Student: The target is biogenesis of lysosome-related organelles complex 1 subunit 1, from amniotes, possibly just one domain of it.

Target sequence: MNQRKDHEVKTLQVQAAQFAKQTGQWIGMVEHFNQALKEIGDVENWARSIELDMRTIATALEYVYKGQLQSAPS

Starting minibinder, 87 residues: PPRDPREERRRERLAELRRLRRKLREAIAIAKELIESLERQLREIPPGGGGRAREIMLEVVAELRVRVARLERKLMRVEREIEELAQ

Backbone model:
């Protein structure tokens, strides 16, 4: 019982850390994407909308990651 | 030696279109990588888990797919114009 719950908590902590790292990579890819779109010219406004959405995701994931580290079940 | 103004203008337009084609291909590849990575992560979230983050990721994937479709249509037009000018 306790071993199964400990395994599930460790699994969630690993997934949360991988998620936070993945979010940083997503932000970098969005920035690269936005730079390419600025040079194309006729898609600038929607590229900015996507950048804002990705920053919103990063903020939400950061809260989840920090919440799991601070309040993870013992 | 290029003293023909029409040939010089054609060459300049081809160079512009080939640069645009490269940028479009790069943007589409990045967007498709983002979609694939987001969808992979979404499959790892348990049903009912993730809350707001899951919903936002689903919305971003949907929006990225719309944007990719628009970029792919523009790429097709650019490739057709390159073929026409390169005859």
């Amino acid at each position: 019982m306790n071993q199964r719950k400990d395994h599930e908590v460790k699994t969630l902590q690993v997934q949360a850390a991988q998620f936070a790292k993945q979010t940083g990579q997503w932000i970098g890819m969005v920035e690269h994407f936005n730079q390419a779109l600025k040079e194309i010219g006729d898609v600038e406004n929607w590229a900015r909308s996507i950048e804002l959405d990705m920053r919103t995701i990063a903020t939400a994931l950061e809260y989840v990651y920090k919440g799991q580290l601070q309040s993870a079940p013992s | 030696p290029p003293r023909d103004p029409r040939e010089e203008r054609r060459r300049e337009r081809l160079a512009e279109l080939r640069r645009l084609r490269r940028k479009l291909r790069e943007a589409i590849a990045i967007a498709k990588e983002l979609i694939e990575s987001l969808e992979r992560q979404l499959r790892e979230i348990p049903p009912g888990g993730g809350g707001r983050a899951r919903e936002i990721m689903l919305e971003v994937v949907a929006e990225l797919r719309v944007r990719v479709a628009r970029l792919e249509r523009k790429l097709m037009r650019v490739e057709r114009e390159i073929e026409e000018l390169a005859q």

What is the site like?

Tutor: It is mostly helical and rich in nonpolar side chains. Binder helix 1 runs along target W26, M29, F33 and I40, while helix 2 meets target W46, I50, D53 and I57. All structures and binding changes here are computed, and none is confirmed by measurement.

Student: Does the first trial on the binder, L24R+A31R+I56T+M57L, reduce its hold on the target?

Tutor: Yes, the predicted hold is greatly reduced. Originally, binder L24 touches target I40, A31 meets target F33, and I56 and M57 both lie against target I57. The variant has no reliable placement, so its contacts are unknown. Arginines may suit those nonpolar patches poorly, but no single swap can be blamed. The starting design stays.

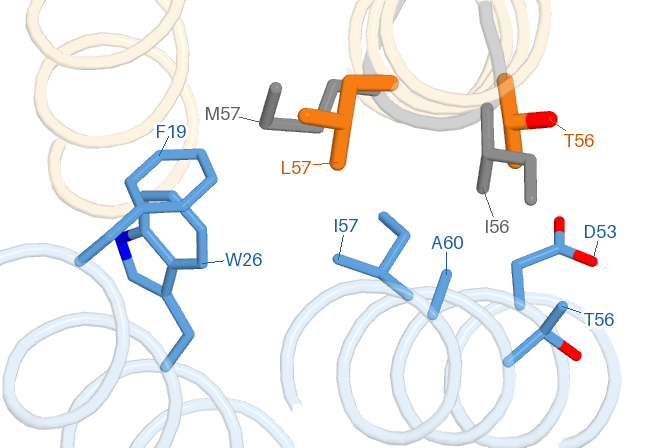
Binder M57L+I56T laid onto the earlier pose near target W26, T56 and I57, with old side chains gray, new ones orange and target residues blue. Only one of the repeated predictions is pictured each time, with dashes for its possible hydrogen bonds; the text counts only contacts that most of the models share.

Student: Would R67I be a step backward?

Tutor: No, a predicted step forward, and it becomes the best design so far. On helix 2, R67 rests against target W46, whereas I67 meets target D53 in a shifted pose. Binder L24 moves from target I40 to W46, and binder I56 trades target I57 for A60 and Y63. A compact nonpolar side chain may let the helices settle more favorably.

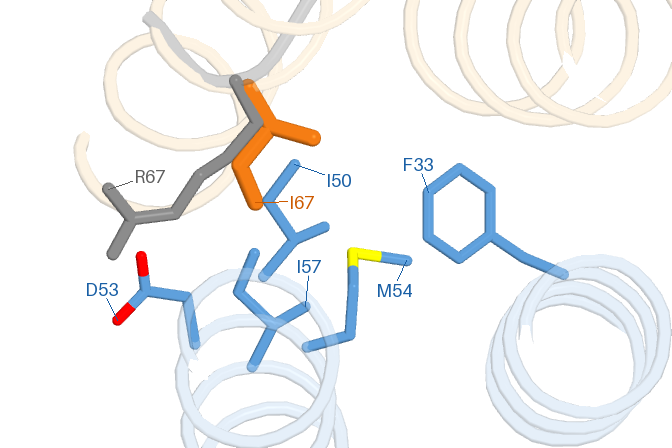
Binder R67I near target I50, D53 and M54, with the old binder laid onto the new pose.

Student: How does L34F+A53L+L71K+K74R change affinity?

Tutor: It is predicted to lower it. The pose shifts, and binder F34 adds target V30 and M54 to its contacts. However, L53 loses alanine's contacts with target F19 and V64, R74 leaves target W46, and K71 exchanges target F33 and I50 for I40 and a salt bridge to D42. The lost packing may outweigh the gains.

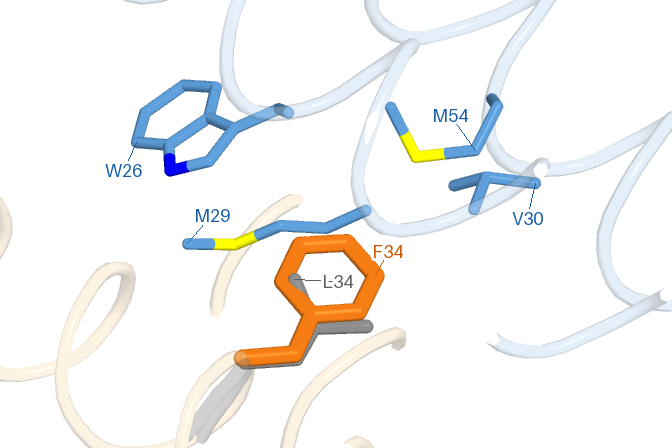
Binder L34F near target W26, M29, V30 and M54, with the old binder laid onto the new pose.

Student: Evaluate L34N: better binder, worse binder, or equivalent?

Tutor: A worse binder, as modelled. On helix 1, L34 nestles against target W26 and M29. Asparagine keeps M29 and hydrogen bonds to its backbone, but loses W26. The polar bond apparently cannot replace leucine's fit against the aromatic ring.

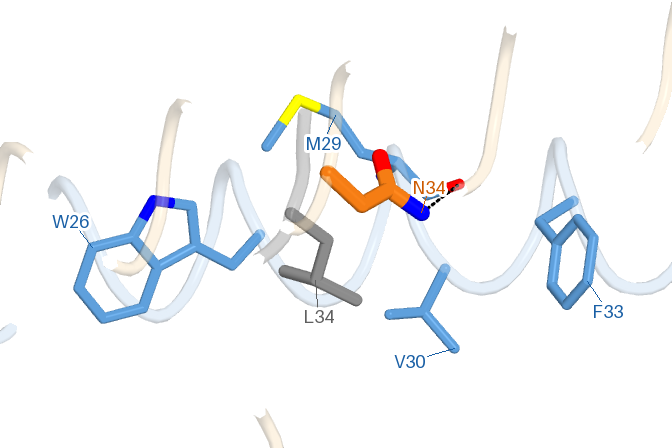
Binder L34N beside target W26, M29, V30 and F33.

Student: Does S37V loosen the hold?

Tutor: Yes, the computed hold is weaker. Binder S37, on helix 1, hydrogen bonds to target Q22 and W26. Valine still touches W26 but has no hydroxyl to make those bonds, which probably explains the loss.

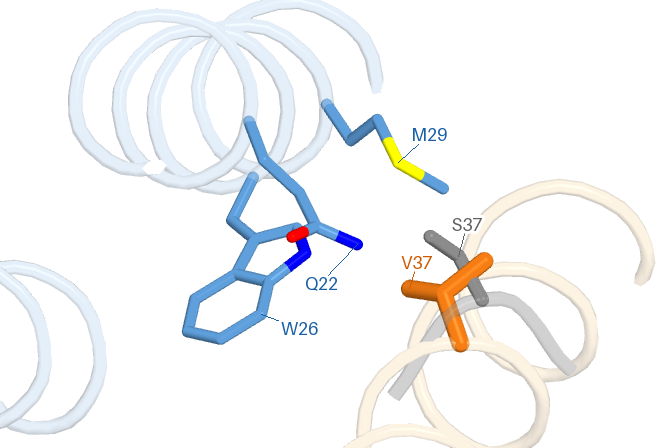
Binder S37V beside target Q22, W26 and M29.

Student: Would E33D set the binder back?

Tutor: No, the prediction is more like standing still. Binder E33 leans on target M29 from helix 1, and the shorter aspartate keeps the charge but hardly reaches it. That contact seems to matter little, and the swap is not kept.

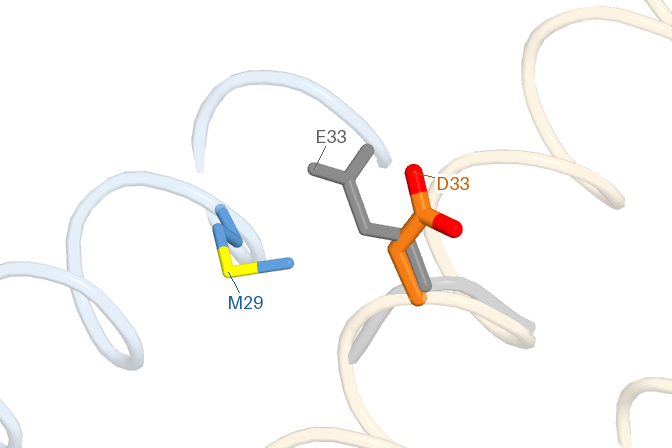
Binder E33D beside target M29.

Student: What does L24M+L34H+S37N+I67T do to affinity?

Tutor: Predicted affinity falls sharply. In the best design so far, these positions cover target W46, W26, M29, Q22 and D53, but the variant yields no trustworthy pose to compare. Disturbing binder L34 and S37 plausibly contributes, given their single swaps, though this trial cannot separate the causes.

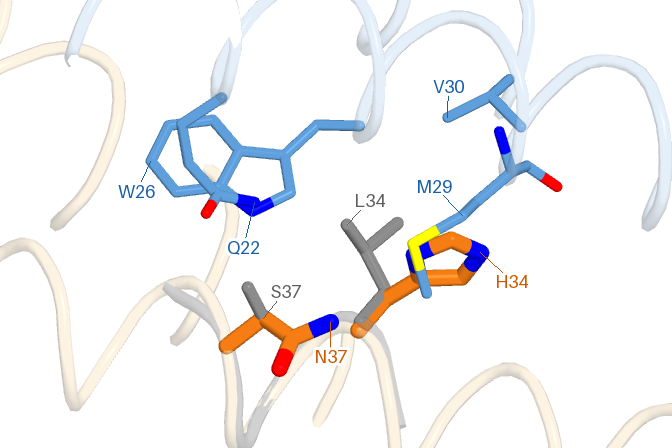
Binder L34H+S37N laid onto the earlier pose near target Q22, W26 and M29.

Student: Is the binder better, worse or equivalent with R52V?

Tutor: Equivalent, by prediction. At this helix 2 position, arginine and valine both merely graze target Y63, so there seems little to gain or lose. Binder R52 stays.

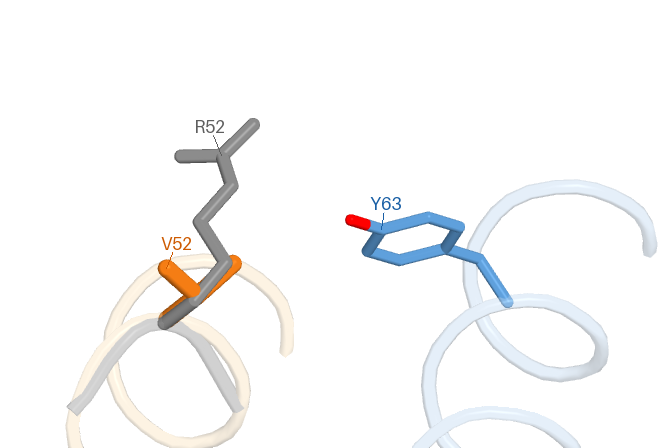
Binder R52V beside target Y63.

Student: Does L71M weaken the grip on the target?

Tutor: No, the expected grip is about the same. On helix 2, L71 touches target F33 and I50, while methionine keeps only F33. Another flexible nonpolar side chain appears tolerable here, but leucine remains.

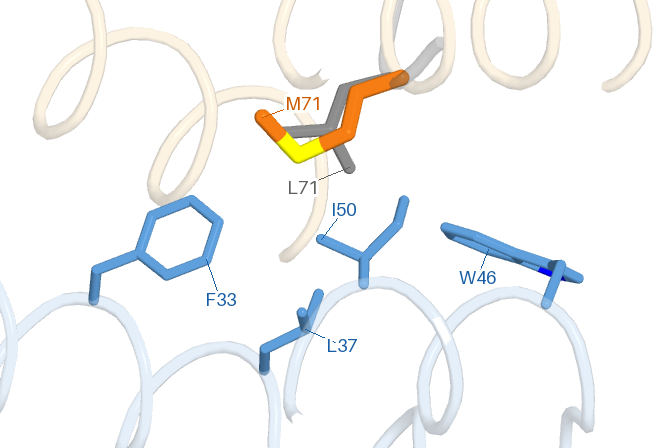
Binder L71M among target F33, L37, W46 and I50.

Student: Would L34Y be a step backward?

Tutor: Yes, predicted binding worsens greatly. Leucine fits against target W26 and M29, while the tyrosine variant cannot be placed with confidence. Its bulky ring and hydroxyl may not fit there. Together with L34N, this suggests that both shape and nonpolar character matter.

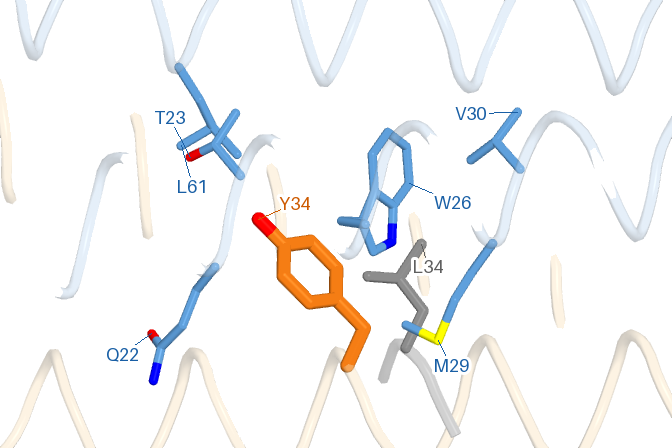
Binder L34Y near target W26, M29, V30 and L61.

Student: How does L17A+R19I+E63I+V66R change affinity?

Tutor: It is predicted to raise it, and all four swaps join R67I in the best design so far. Binder positions 17, 19 and 66 have no lasting target contact before or after. On helix 2, I63 keeps glutamate's contact with target I57 and adds D53. Binder E63 lies near that like-charged aspartate in the starting design, so relief of repulsion is plausible, although no swap is tested alone.

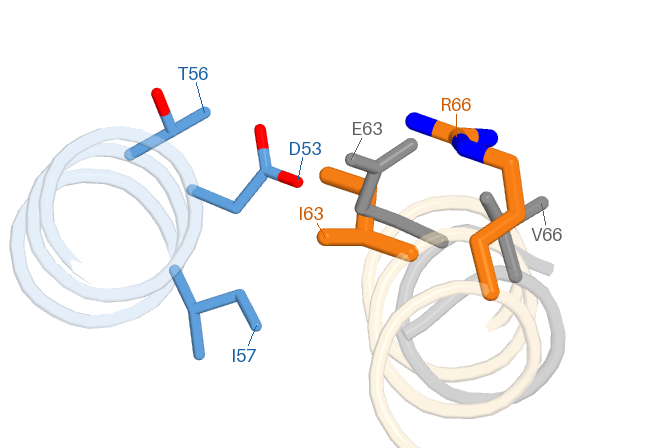
Binder E63I+V66R with target D53, T56 and I57.

Student: Evaluate K74H: better, worse or equivalent?

Tutor: A better binder in the prediction, so H74 is carried forward. Both side chains rest on target W46 from helix 2. Elsewhere, binder L20 gains target I40 and binder E26 gains target A36. Histidine's ring may suit tryptophan better than lysine's charged chain does, but the contacts do not settle it.

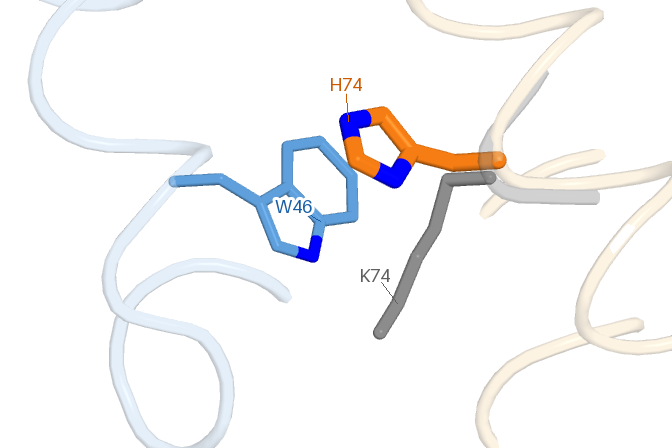
Binder K74H beside target W46.

Student: Does I28R+I30M+L38M+A69G reduce the hold?

Tutor: No, the modelled hold is essentially unaffected. Binder positions 28 and 69 make no steady target contact either way. M30 keeps target H32 and F33 and adds A36, while M38 keeps target W26. New polar contacts form elsewhere, but binder L71 loses target I50. Gains and losses may cancel, and none of these swaps is kept.

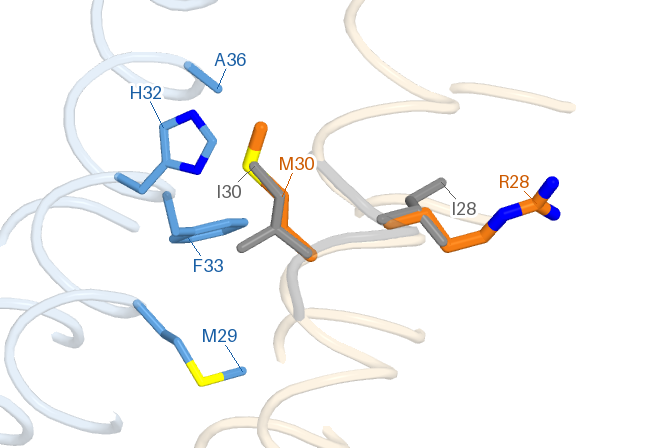
Binder I30M+I28R with target M29, H32, F33 and A36.

Student: Would A31G be a step back?

Tutor: Yes, binding is predicted to worsen. Alanine's methyl group on helix 1 touches target F33. Glycine scarcely reaches that ring, and binder A27 loses it too, although binder L64 and I67 pick it up. The missing methyl and glycine's tendency to loosen helices could both contribute.

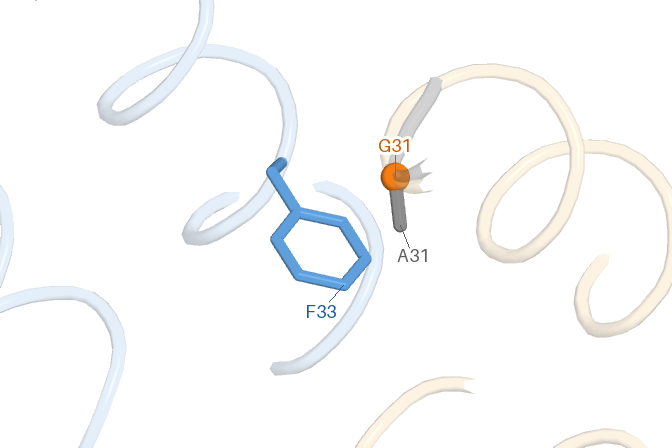
Binder A31G beside target F33, with the old binder laid onto the new pose.

Student: How does affinity respond to L20W+L24H+L34V+L71F?

Tutor: It is expected to drop. Binder W20 keeps target I40 and trades E44 for E39 and V43, H24 retains target I40 and W46, and F71 adds target L37 and I40. Binder V34, however, loses target W26, as N34 does. That is a possible cause, but the swaps come together, and all are left behind.

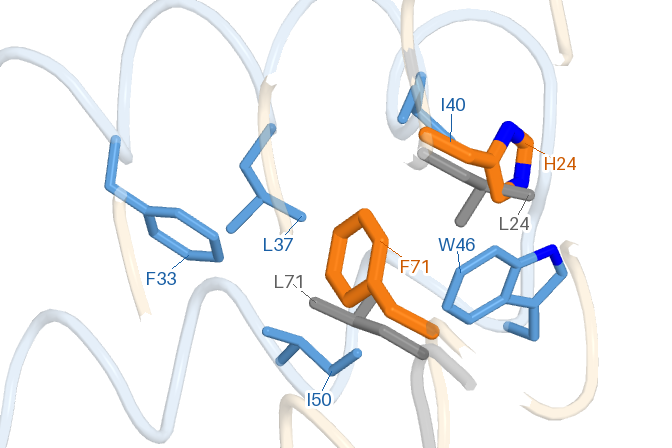
Binder L71F+L24H among target F33, L37, I40, W46 and I50.

Student: Does R52E make a better, worse or equivalent binder?

Tutor: An equivalent one, as computed. Binder R52 now rests against target Y63, and glutamate keeps that contact and adds a hydrogen bond. As with valine, the position seems indifferent to the change, so arginine stays.

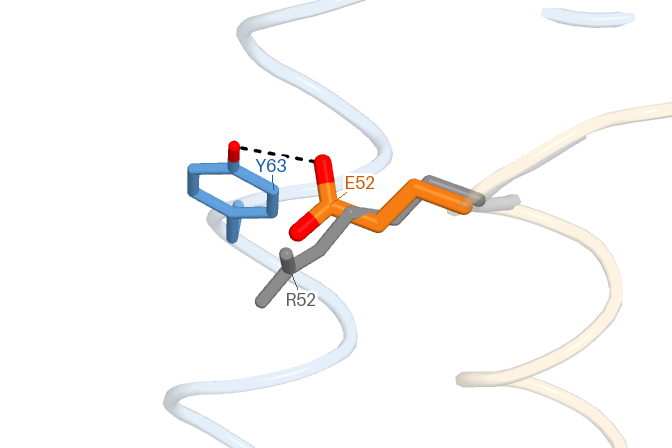
Binder R52E beside target Y63.

Student: Which design is best overall?

Tutor: The one carrying L17A+R19I+E63I+V66R+R67I+K74H. It is predicted to bind far better than the start, with a confidently modelled interface.

Its sequence: PPRDPREERRRERLAEARILRRKLREAIAIAKELIESLERQLREIPPGGGGRAREIMLEVVAILRRIVARLERHLMRVEREIEELAQ

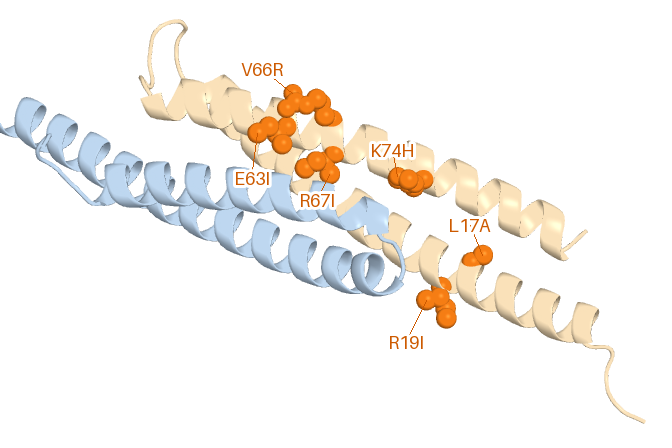
The whole final complex, with the target pale blue, the binder pale orange and side chains that differ from the start as orange spheres.

Student: What does this target want from a binder?

Tutor: On binder helix 1, the predictions favor leucine at 34 against target W26 and M29, serine at 37 to hydrogen bond with target Q22 and W26, and alanine at 31 against target F33. On helix 2, they favor isoleucine at 67, and possibly 63, along the target stretch from I50 to I57. They also favor leucine or methionine at 71 against target F33, and histidine at 74 against target W46. Binder positions 33 and 52 tolerate the swaps tried.

They argue against asparagine or tyrosine at binder position 34, valine at 37 and glycine at 31. Less certainly, they discourage putting new charges against the nonpolar patch around target F33 and I40. An added contact or hydrogen bond does not by itself promise better predicted binding.